Student: An arginine sits on one helix of the target, with two leucines, a tyrosine and a glutamate nearby. What should a binder place against such a mixed surface? The target is a Tsi6 domain-containing protein from Gammaproteobacteria, and the design is a 76-residue minibinder.

Target sequence: MTIKQPQFEDIVELLNKAILILDSESLDGSVKDTKKLFNRIKSVDSIIPSHKNDLYSILRMMLESNAYYDSKAGEHLDQAFVPMKEALGESV

Starting binder: SEAEIAQLEKNIRVLEGPIEALEEHIADLEAAIARNGPDPDLERLIRLLKRSIEIGERKIEGFEREIEELEEELNN

Structure prediction before any mutation:
Amino acid sequence: MTIKQPQFEDIVELLNKAILILDSESLDGSVKDTKKLFNRIKSVDSIIPSHKNDLYSILRMMLESNAYYDSKAGEHLDQAFVPMKEALGESV
Amino acid sequence: SEAEIAQLEKNIRVLEGPIEALEEHIADLEAAIARNGPDPDLERLIRLLKRSIEIGERKIEGFEREIEELEEELNN
């Protein structure tokens, strides 16, 4: 029996909130990448470093695009780093 | 107009979050290099992150100039 890490639901919830906002604003590139990370995380039982790196890449690409996201979508993505770092055993 | 200024100020705030996050990432990568020694892949990633931050900072500077122009219009 495999149990997901306790931080898993917080991460998934924050990514989903961001996805809903990005989708409602028709930010297709950012939505696609965020959904891809969401699905990768849902398909596993633990957080790995590549998940955190994907999140940084999403923020980097949003910063470079001409599409400005709502501060609330960015806020949720930024907040996801906290439980993600905790799941990786990193200092917060 | 005042509504245009408020939107530009929001655009600036939206960009500040990602910039700060990328700066934190760079700091983490630099700490890893200090502990484990030079790593060409990490150094390349640091350069990409710095370029993205510069792009974001240039966008903020542009919005600040637009605000200044609109404020001058309000004084006329």
């Amino acid at each position: 029996m495999t149990i997901k890490q306790p931080q898993f639901e917080d991460i998934v919830e924050l990514l989903n909130k961001a996805i809903l906002i990005l989708d409602s604003e028709s930010l297709d590139g950012s939505v696609k990448d965020t959904k891809k990370l969401f699905n990768r995380i849902k398909s596993v039982d633990s957080i790995i470093p590549s998940h955190k790196n994907d999140l940084y890449s999403i923020l980097r690409m949003m910063l470079e695009s001409n599409a400005y996201y709502d501060s609330k979508a960015g806020e949720h993505l930024d907040q996801a780093f906290v439980p993600m770092k905790e799941a990786l055993g990193e200092s917060v | 107009s005042e509504a245009e200024i408020a939107q530009l100020e929001k655009n600036i705030r939206v960009l500040e979050g990602p910039i700060e996050a990328l700066e934190e990432h760079i700091a983490d990568l630099e700490a890893a290099i200090a502990r484990n020694g030079p790593d060409p892949d990490l150094e390349r990633l640091i350069r990409l992150l710095k370029r993205s931050i510069e792009i974001g900072e240039r966008k903020i500077e542009g919005f600040e100039r637009e605000i200044e122009e609109l404020e001058e219009e309000l004084n006329n």

Tutor: That is the target's Arg60, and two binder helices lie against its face of the protein. All structures and binding outcomes here are computed predictions, not measurements. Each trial alters the binder and is compared with the baseline, the best design so far.

Student: What does p.Phe63Glu do?

Tutor: It is predicted to be neutral, so the baseline stays. Neither side chain keeps a steady hold on the target from this spot on helix 2, and losing the contact between binder Val14 and target Tyr69 has no evident cost.

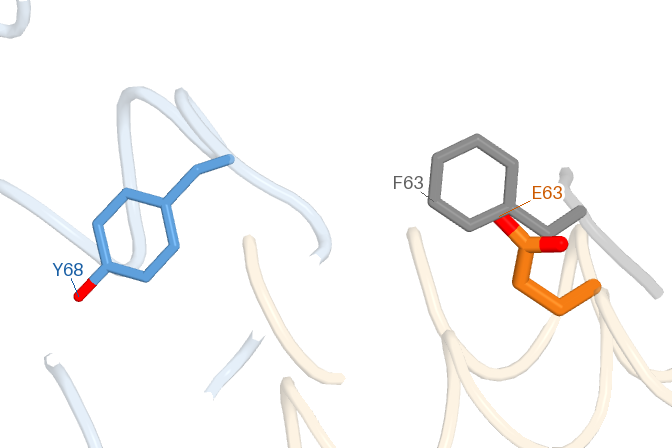
p.Phe63Glu near target Tyr68, with the old side chain gray, the new one orange and target residues blue. Only one of the repeated predictions is pictured each time, with dashes for its possible hydrogen bonds; some don't hold up in repeat predictions, and the text doesn't count them.

Student: And p.Leu22Tyr, on helix 1?

Tutor: Predicted affinity falls sharply. The leucine rests against target Arg60, whereas the tyrosine variant cannot be placed reliably. The larger ring may not fit the available space.

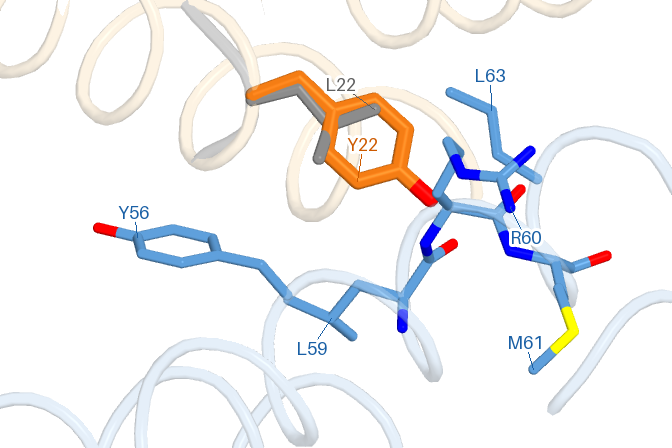
p.Leu22Tyr laid onto the baseline pose, with target Tyr56, Leu59, Arg60 and Leu63.

Student: How does p.Leu49Asp fare?

Tutor: The modelled interaction gets stronger, and this becomes the baseline. On helix 2, the leucine only grazes target Arg60, but aspartate forms a salt bridge with it. The short acidic side chain probably puts its charge at a suitable distance. Binder Ser52 also gains contact with target Leu63.

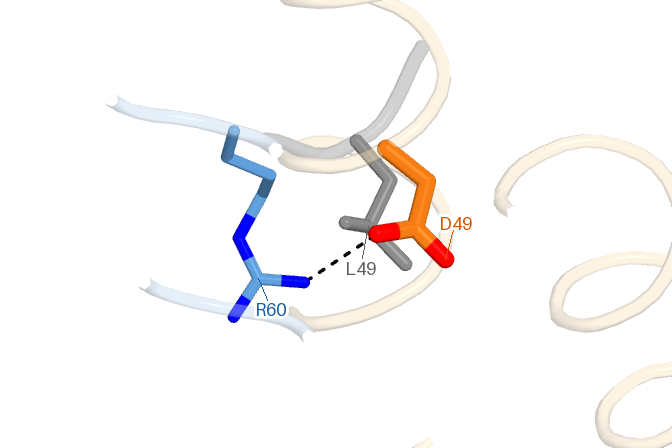
p.Leu49Asp beside target Arg60.

Student: What about p.Asn11Phe + p.His25Ile?

Tutor: The pair is predicted to be strongly deleterious. In the baseline these helix 1 residues meet target Tyr69 and Tyr56, respectively. The variant has no trustworthy pose, and the blame cannot be divided between the substitutions.

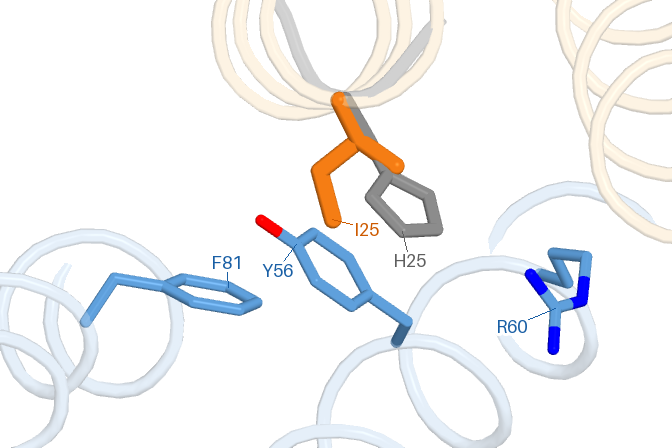
p.His25Ile laid onto the baseline pose, with target Tyr56, Arg60 and Phe81.

Student: What comes of p.Val14Arg + p.Arg51Phe?

Tutor: This variant is predicted to bind more tightly, and both substitutions carry forward. On helix 1, Val14 touches only target Tyr69. Arginine lies along target Tyr68, Tyr69 and Ser71 and hydrogen-bonds to the backbone of Ala67, while binder Lys10 gains a salt bridge to target Asp70. On helix 2, position 51 trades a salt bridge with target Glu64 for packing against it. Arginine's long stem and polar tip plausibly suit the tyrosine patch, but neither substitution is isolated here.

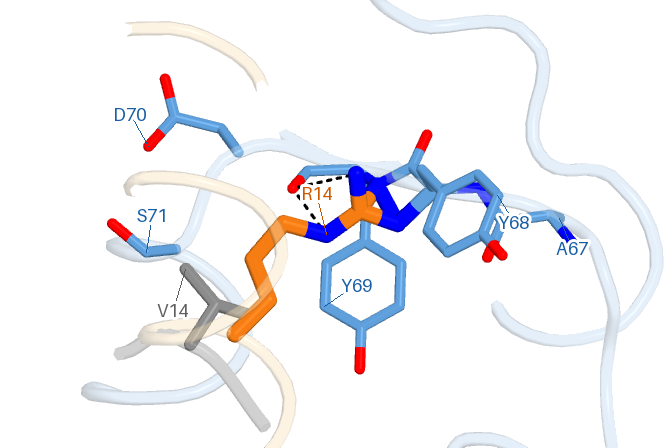
p.Val14Arg with target Ala67, Tyr68, Tyr69, Asp70 and Ser71.

Student: And p.Leu15Val, one residue along?

Tutor: Predicted affinity falls. Leucine reaches target Leu63, while valine meets target Tyr69 instead. Neighbouring contacts rearrange too, but the shorter side chain may simply cover the hydrophobic surface less well.

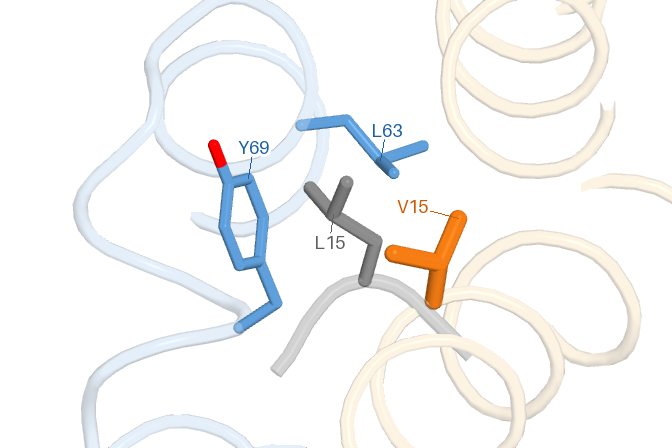
p.Leu15Val with target Leu63 and Tyr69.

Student: What happens with p.His25Val?

Tutor: It is predicted to destabilize the complex severely. Histidine lies against target Tyr56, and with valine no dependable pose emerges. A small branched side chain seems a poor replacement for a flat, polar ring.

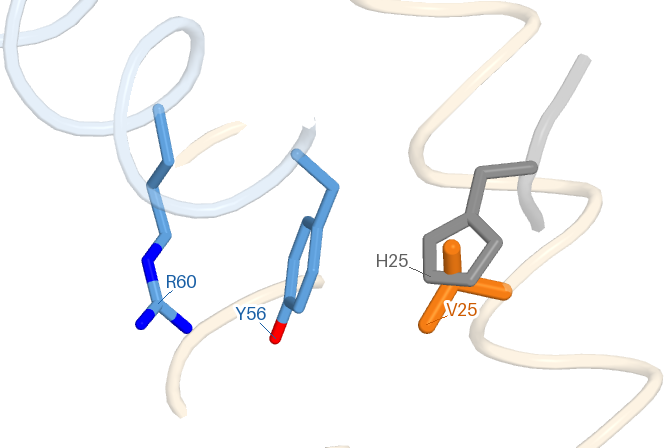
p.His25Val with target Tyr56 and Arg60.

Student: How about p.Leu22Val?

Tutor: The modelled interaction gets much weaker. The side chain's contact moves from target Arg60 to Tyr56, and other contacts shift along helix 1. Since both tyrosine and valine do badly, this position probably depends on leucine's size and shape.

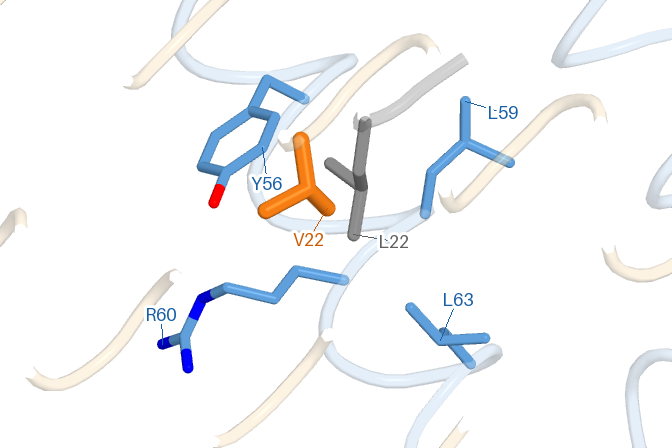
p.Leu22Val among target Tyr56, Leu59, Arg60 and Leu63.

Student: What is the effect of p.Lys10Leu?

Tutor: It is predicted to be deleterious. Lysine, early in helix 1, pairs with target Asp70, whereas leucine has no charge and finds no lasting partner. Binder Arg14 also loses its hydrogen bond to target Ala67, so part of the cost may be indirect.

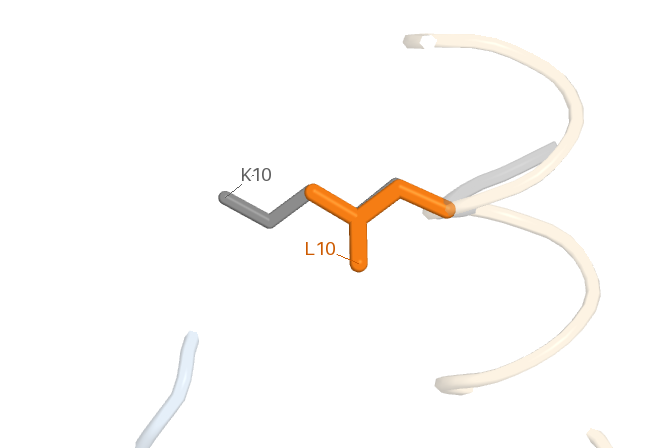
p.Lys10Leu with the old binder laid onto the new pose and no target residue near enough to draw.

Student: And p.Gly17Tyr + p.His25Leu?

Tutor: Predicted affinity drops steeply. On helix 1, Gly17 hardly reaches target Asp78, while tyrosine contacts target Tyr68, Glu75 and Asp78 and hydrogen-bonds to the Asp78 backbone. Leu25 still meets target Tyr56. These contacts do not explain the drop. It matches the other replacements of His25, though the tyrosine could contribute.

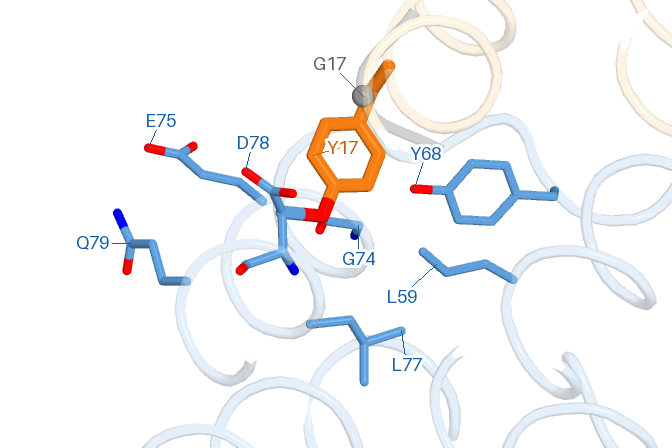
p.Gly17Tyr with target residues including Tyr68, Glu75 and Asp78.

Student: What does p.Leu45Asp do?

Tutor: Predicted affinity is essentially unchanged, so leucine stays. Both side chains only brush target Arg60 from helix 2. Unlike binder Asp49, this aspartate forms no salt bridge, which suggests that merely being near an opposite charge is not enough.

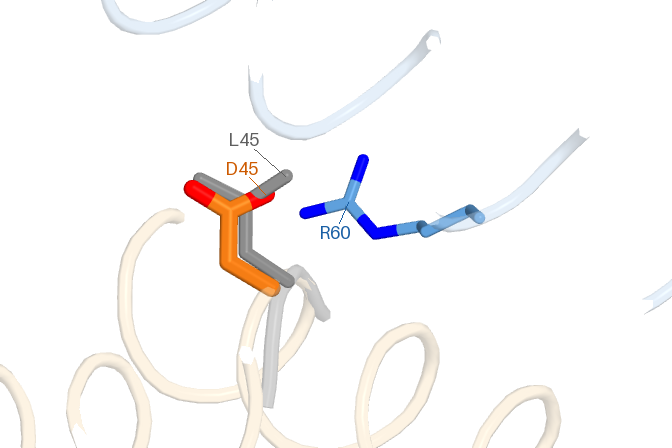
p.Leu45Asp near target Arg60.

Student: How does p.Glu24Gly + p.Ile55Lys turn out?

Tutor: The variant is predicted to bind far more weakly. Glycine removes the salt bridge to target Lys85 and may also loosen helix 1. On helix 2, isoleucine sits against target Glu64, which lysine scarcely reaches despite its complementary charge. Either substitution, or both, could be responsible.

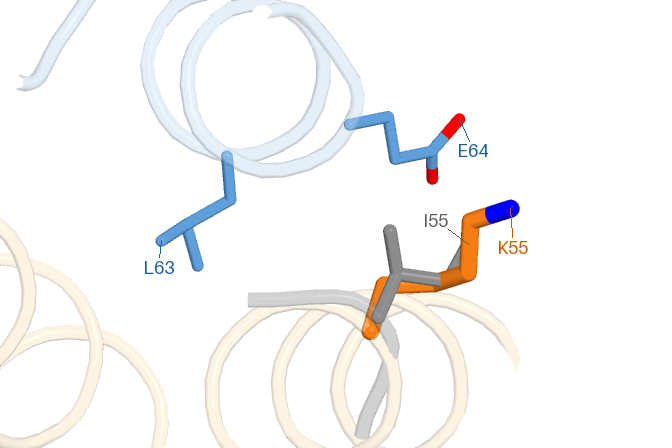
p.Ile55Lys with target Leu63 and Glu64.

Student: And p.Ala21Val, on helix 1?

Tutor: The modelled interaction stays about the same, and alanine is kept. Alanine touches target Phe81, and valine adds target Tyr56, Leu59 and Asp78. Binder Lys10, Asn11 and Arg14 each lose a contact, however, which may offset the gain.

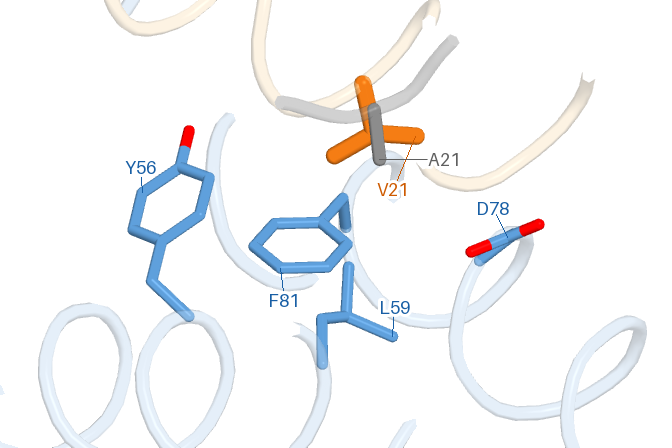
p.Ala21Val among target Tyr56, Leu59, Asp78 and Phe81.

Student: What about p.Arg13Val + p.Asp49Glu?

Tutor: Together they are predicted to destabilize the complex greatly. On helix 1, position 13 gives up a glancing contact with target Ser71. Glu49 keeps the salt bridge to target Arg60 and also leans on it, so the local contacts offer no clear explanation.

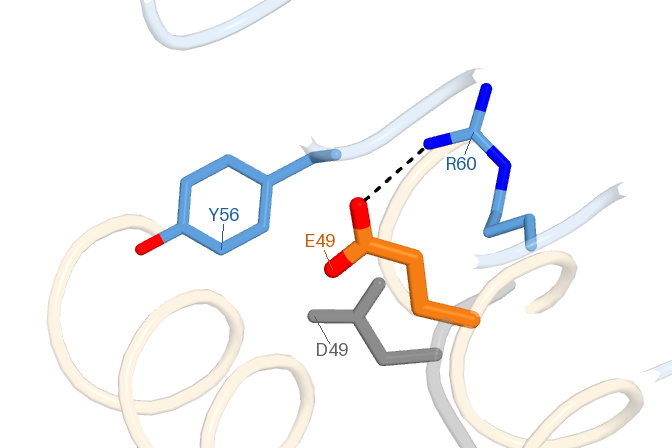
p.Asp49Glu in the double variant, with target Tyr56 and Arg60.

Student: And p.Asp49Glu alone?

Tutor: Predicted affinity again falls a long way, so this substitution suffices for a large loss. The bridge to target Arg60 persists, but distant contacts change: binder Asn11, for example, moves from target Tyr68 to Tyr69. Perhaps accommodating one extra methylene group nudges the binder into a poorer fit.

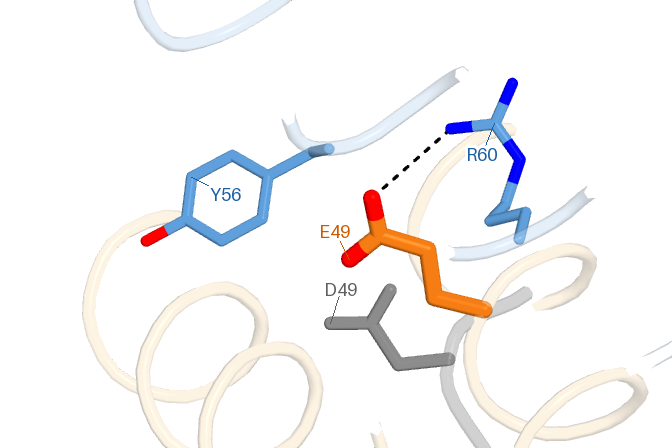
p.Asp49Glu alone, with target Tyr56 and Arg60.

Student: What happens with p.Pro18Asn?

Tutor: It is predicted to be highly deleterious. This helix 1 proline nestles against target Leu59 and Leu63, and the asparagine variant has no reliable pose. A polar amide is probably costly to bury against leucine side chains, which cannot hydrogen-bond to it.

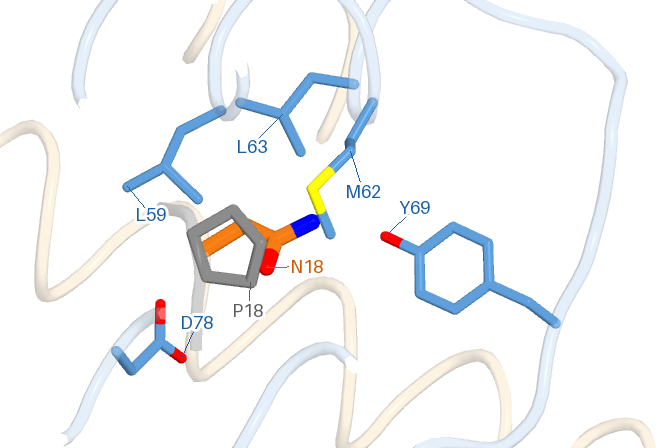
p.Pro18Asn laid onto the baseline pose, with target residues including Leu59, Met62 and Leu63.

Student: How does p.Phe51Ile compare?

Tutor: It is predicted to be neutral, and phenylalanine remains. The ring's contact with target Glu64 disappears and isoleucine makes no steady replacement, so that contact seems to matter little. This hints that Arg14 drives the earlier paired gain, although removing Arg51 might also count.

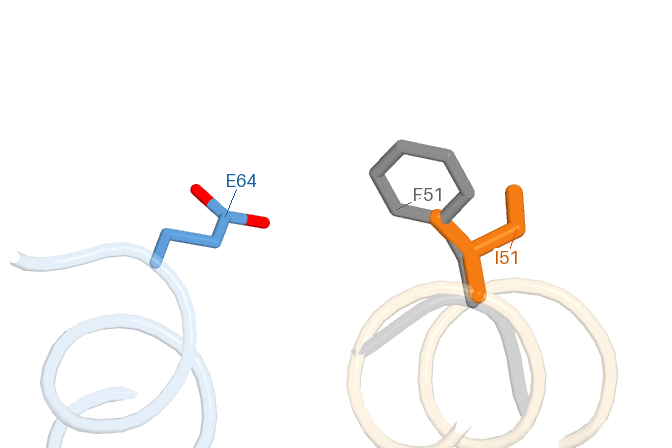
p.Phe51Ile near target Glu64.

Student: And p.Lys10Arg + p.Gly17Met?

Tutor: The modelled interaction gets weaker. Arginine keeps the positive charge but not the salt bridge to target Asp70. Methionine reaches target Glu75, where glycine only skims Asp78, while binder Asn11, Arg14 and Leu15 each lose a contact. The two substitutions' effects cannot be separated.

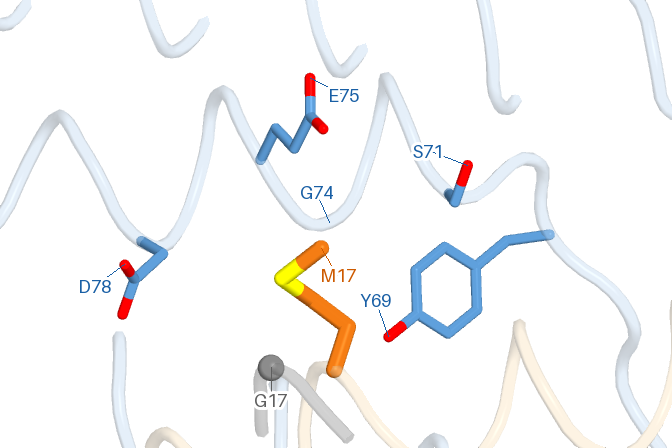
p.Gly17Met with target Tyr69, Ser71, Gly74, Glu75 and Asp78.

Student: What does p.Pro18Met do?

Tutor: It is predicted to be beneficial and joins the baseline. Methionine keeps proline's contact with target Leu59 and exchanges target Leu63 for Tyr68. The pose shifts: binder Lys10 switches from target Asp70 to Glu75, and the backbone of binder Arg14 hydrogen-bonds to target Tyr68. Asparagine also removes the proline, so the gain likely reflects a flexible, nonpolar side chain that suits both a helix and this hydrophobic patch.

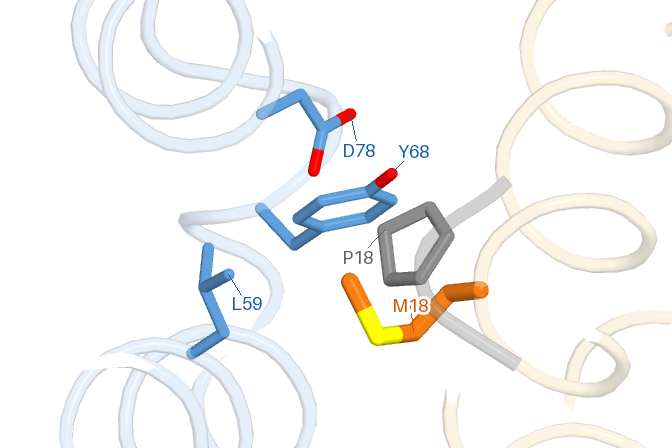
p.Pro18Met with the old binder laid onto the new pose, beside target Leu59, Tyr68 and Asp78.

Student: Which design is best overall?

Tutor: The one carrying p.Val14Arg + p.Pro18Met + p.Leu49Asp + p.Arg51Phe. It is predicted to bind far more tightly than the start, and its interface is modelled with confidence.

Final binder: SEAEIAQLEKNIRRLEGMIEALEEHIADLEAAIARNGPDPDLERLIRLDKFSIEIGERKIEGFEREIEELEEELNN

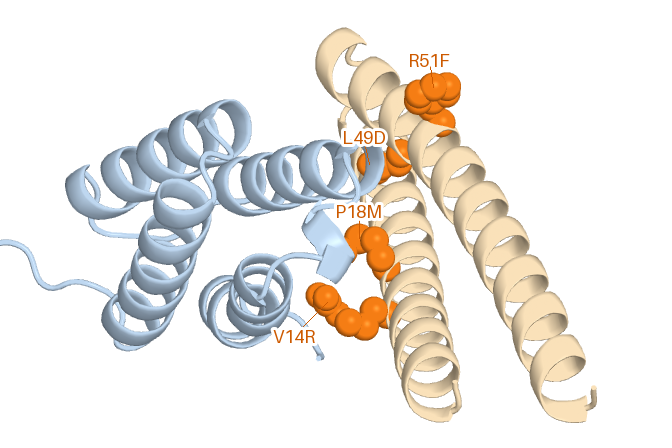
The final complex, with the target pale blue, the binder pale orange and side chains that differ from the start as orange spheres.

Student: So what does this target want from a binder?

Tutor: The predictions favor a closely fitted nonpolar centre on helix 1: Leu15 against target Leu63 and Tyr69, Met18 against target Leu59 and Tyr68, and Leu22 against target Tyr56 and Arg60. Beside it they favor the polar ring of His25, which in the final model lies on target Tyr56 and hydrogen-bonds to target Asn53. From helix 2, they favor the short acid Asp49 paired with target Arg60.

Around that centre, long charged side chains reach their partners. Binder Lys10 pairs with target Glu75, and binder Arg14 lies along target Tyr68 while bridging to Asp78. Binder Glu24 and Ile55 meet target Lys85 and Glu64, respectively, though the evidence supports them only as a pair. Binder positions 21, 45, 51 and 63 each tolerate the single substitution tried.

On the binder, the predictions argue against tyrosine or valine at 22, valine at 15, asparagine at 18, leucine at 10, aliphatic replacements at 25 and glutamate at 49. Extra contacts or a matching charge do not guarantee higher predicted affinity, and side-chain length and shape appear to matter as much as chemical class.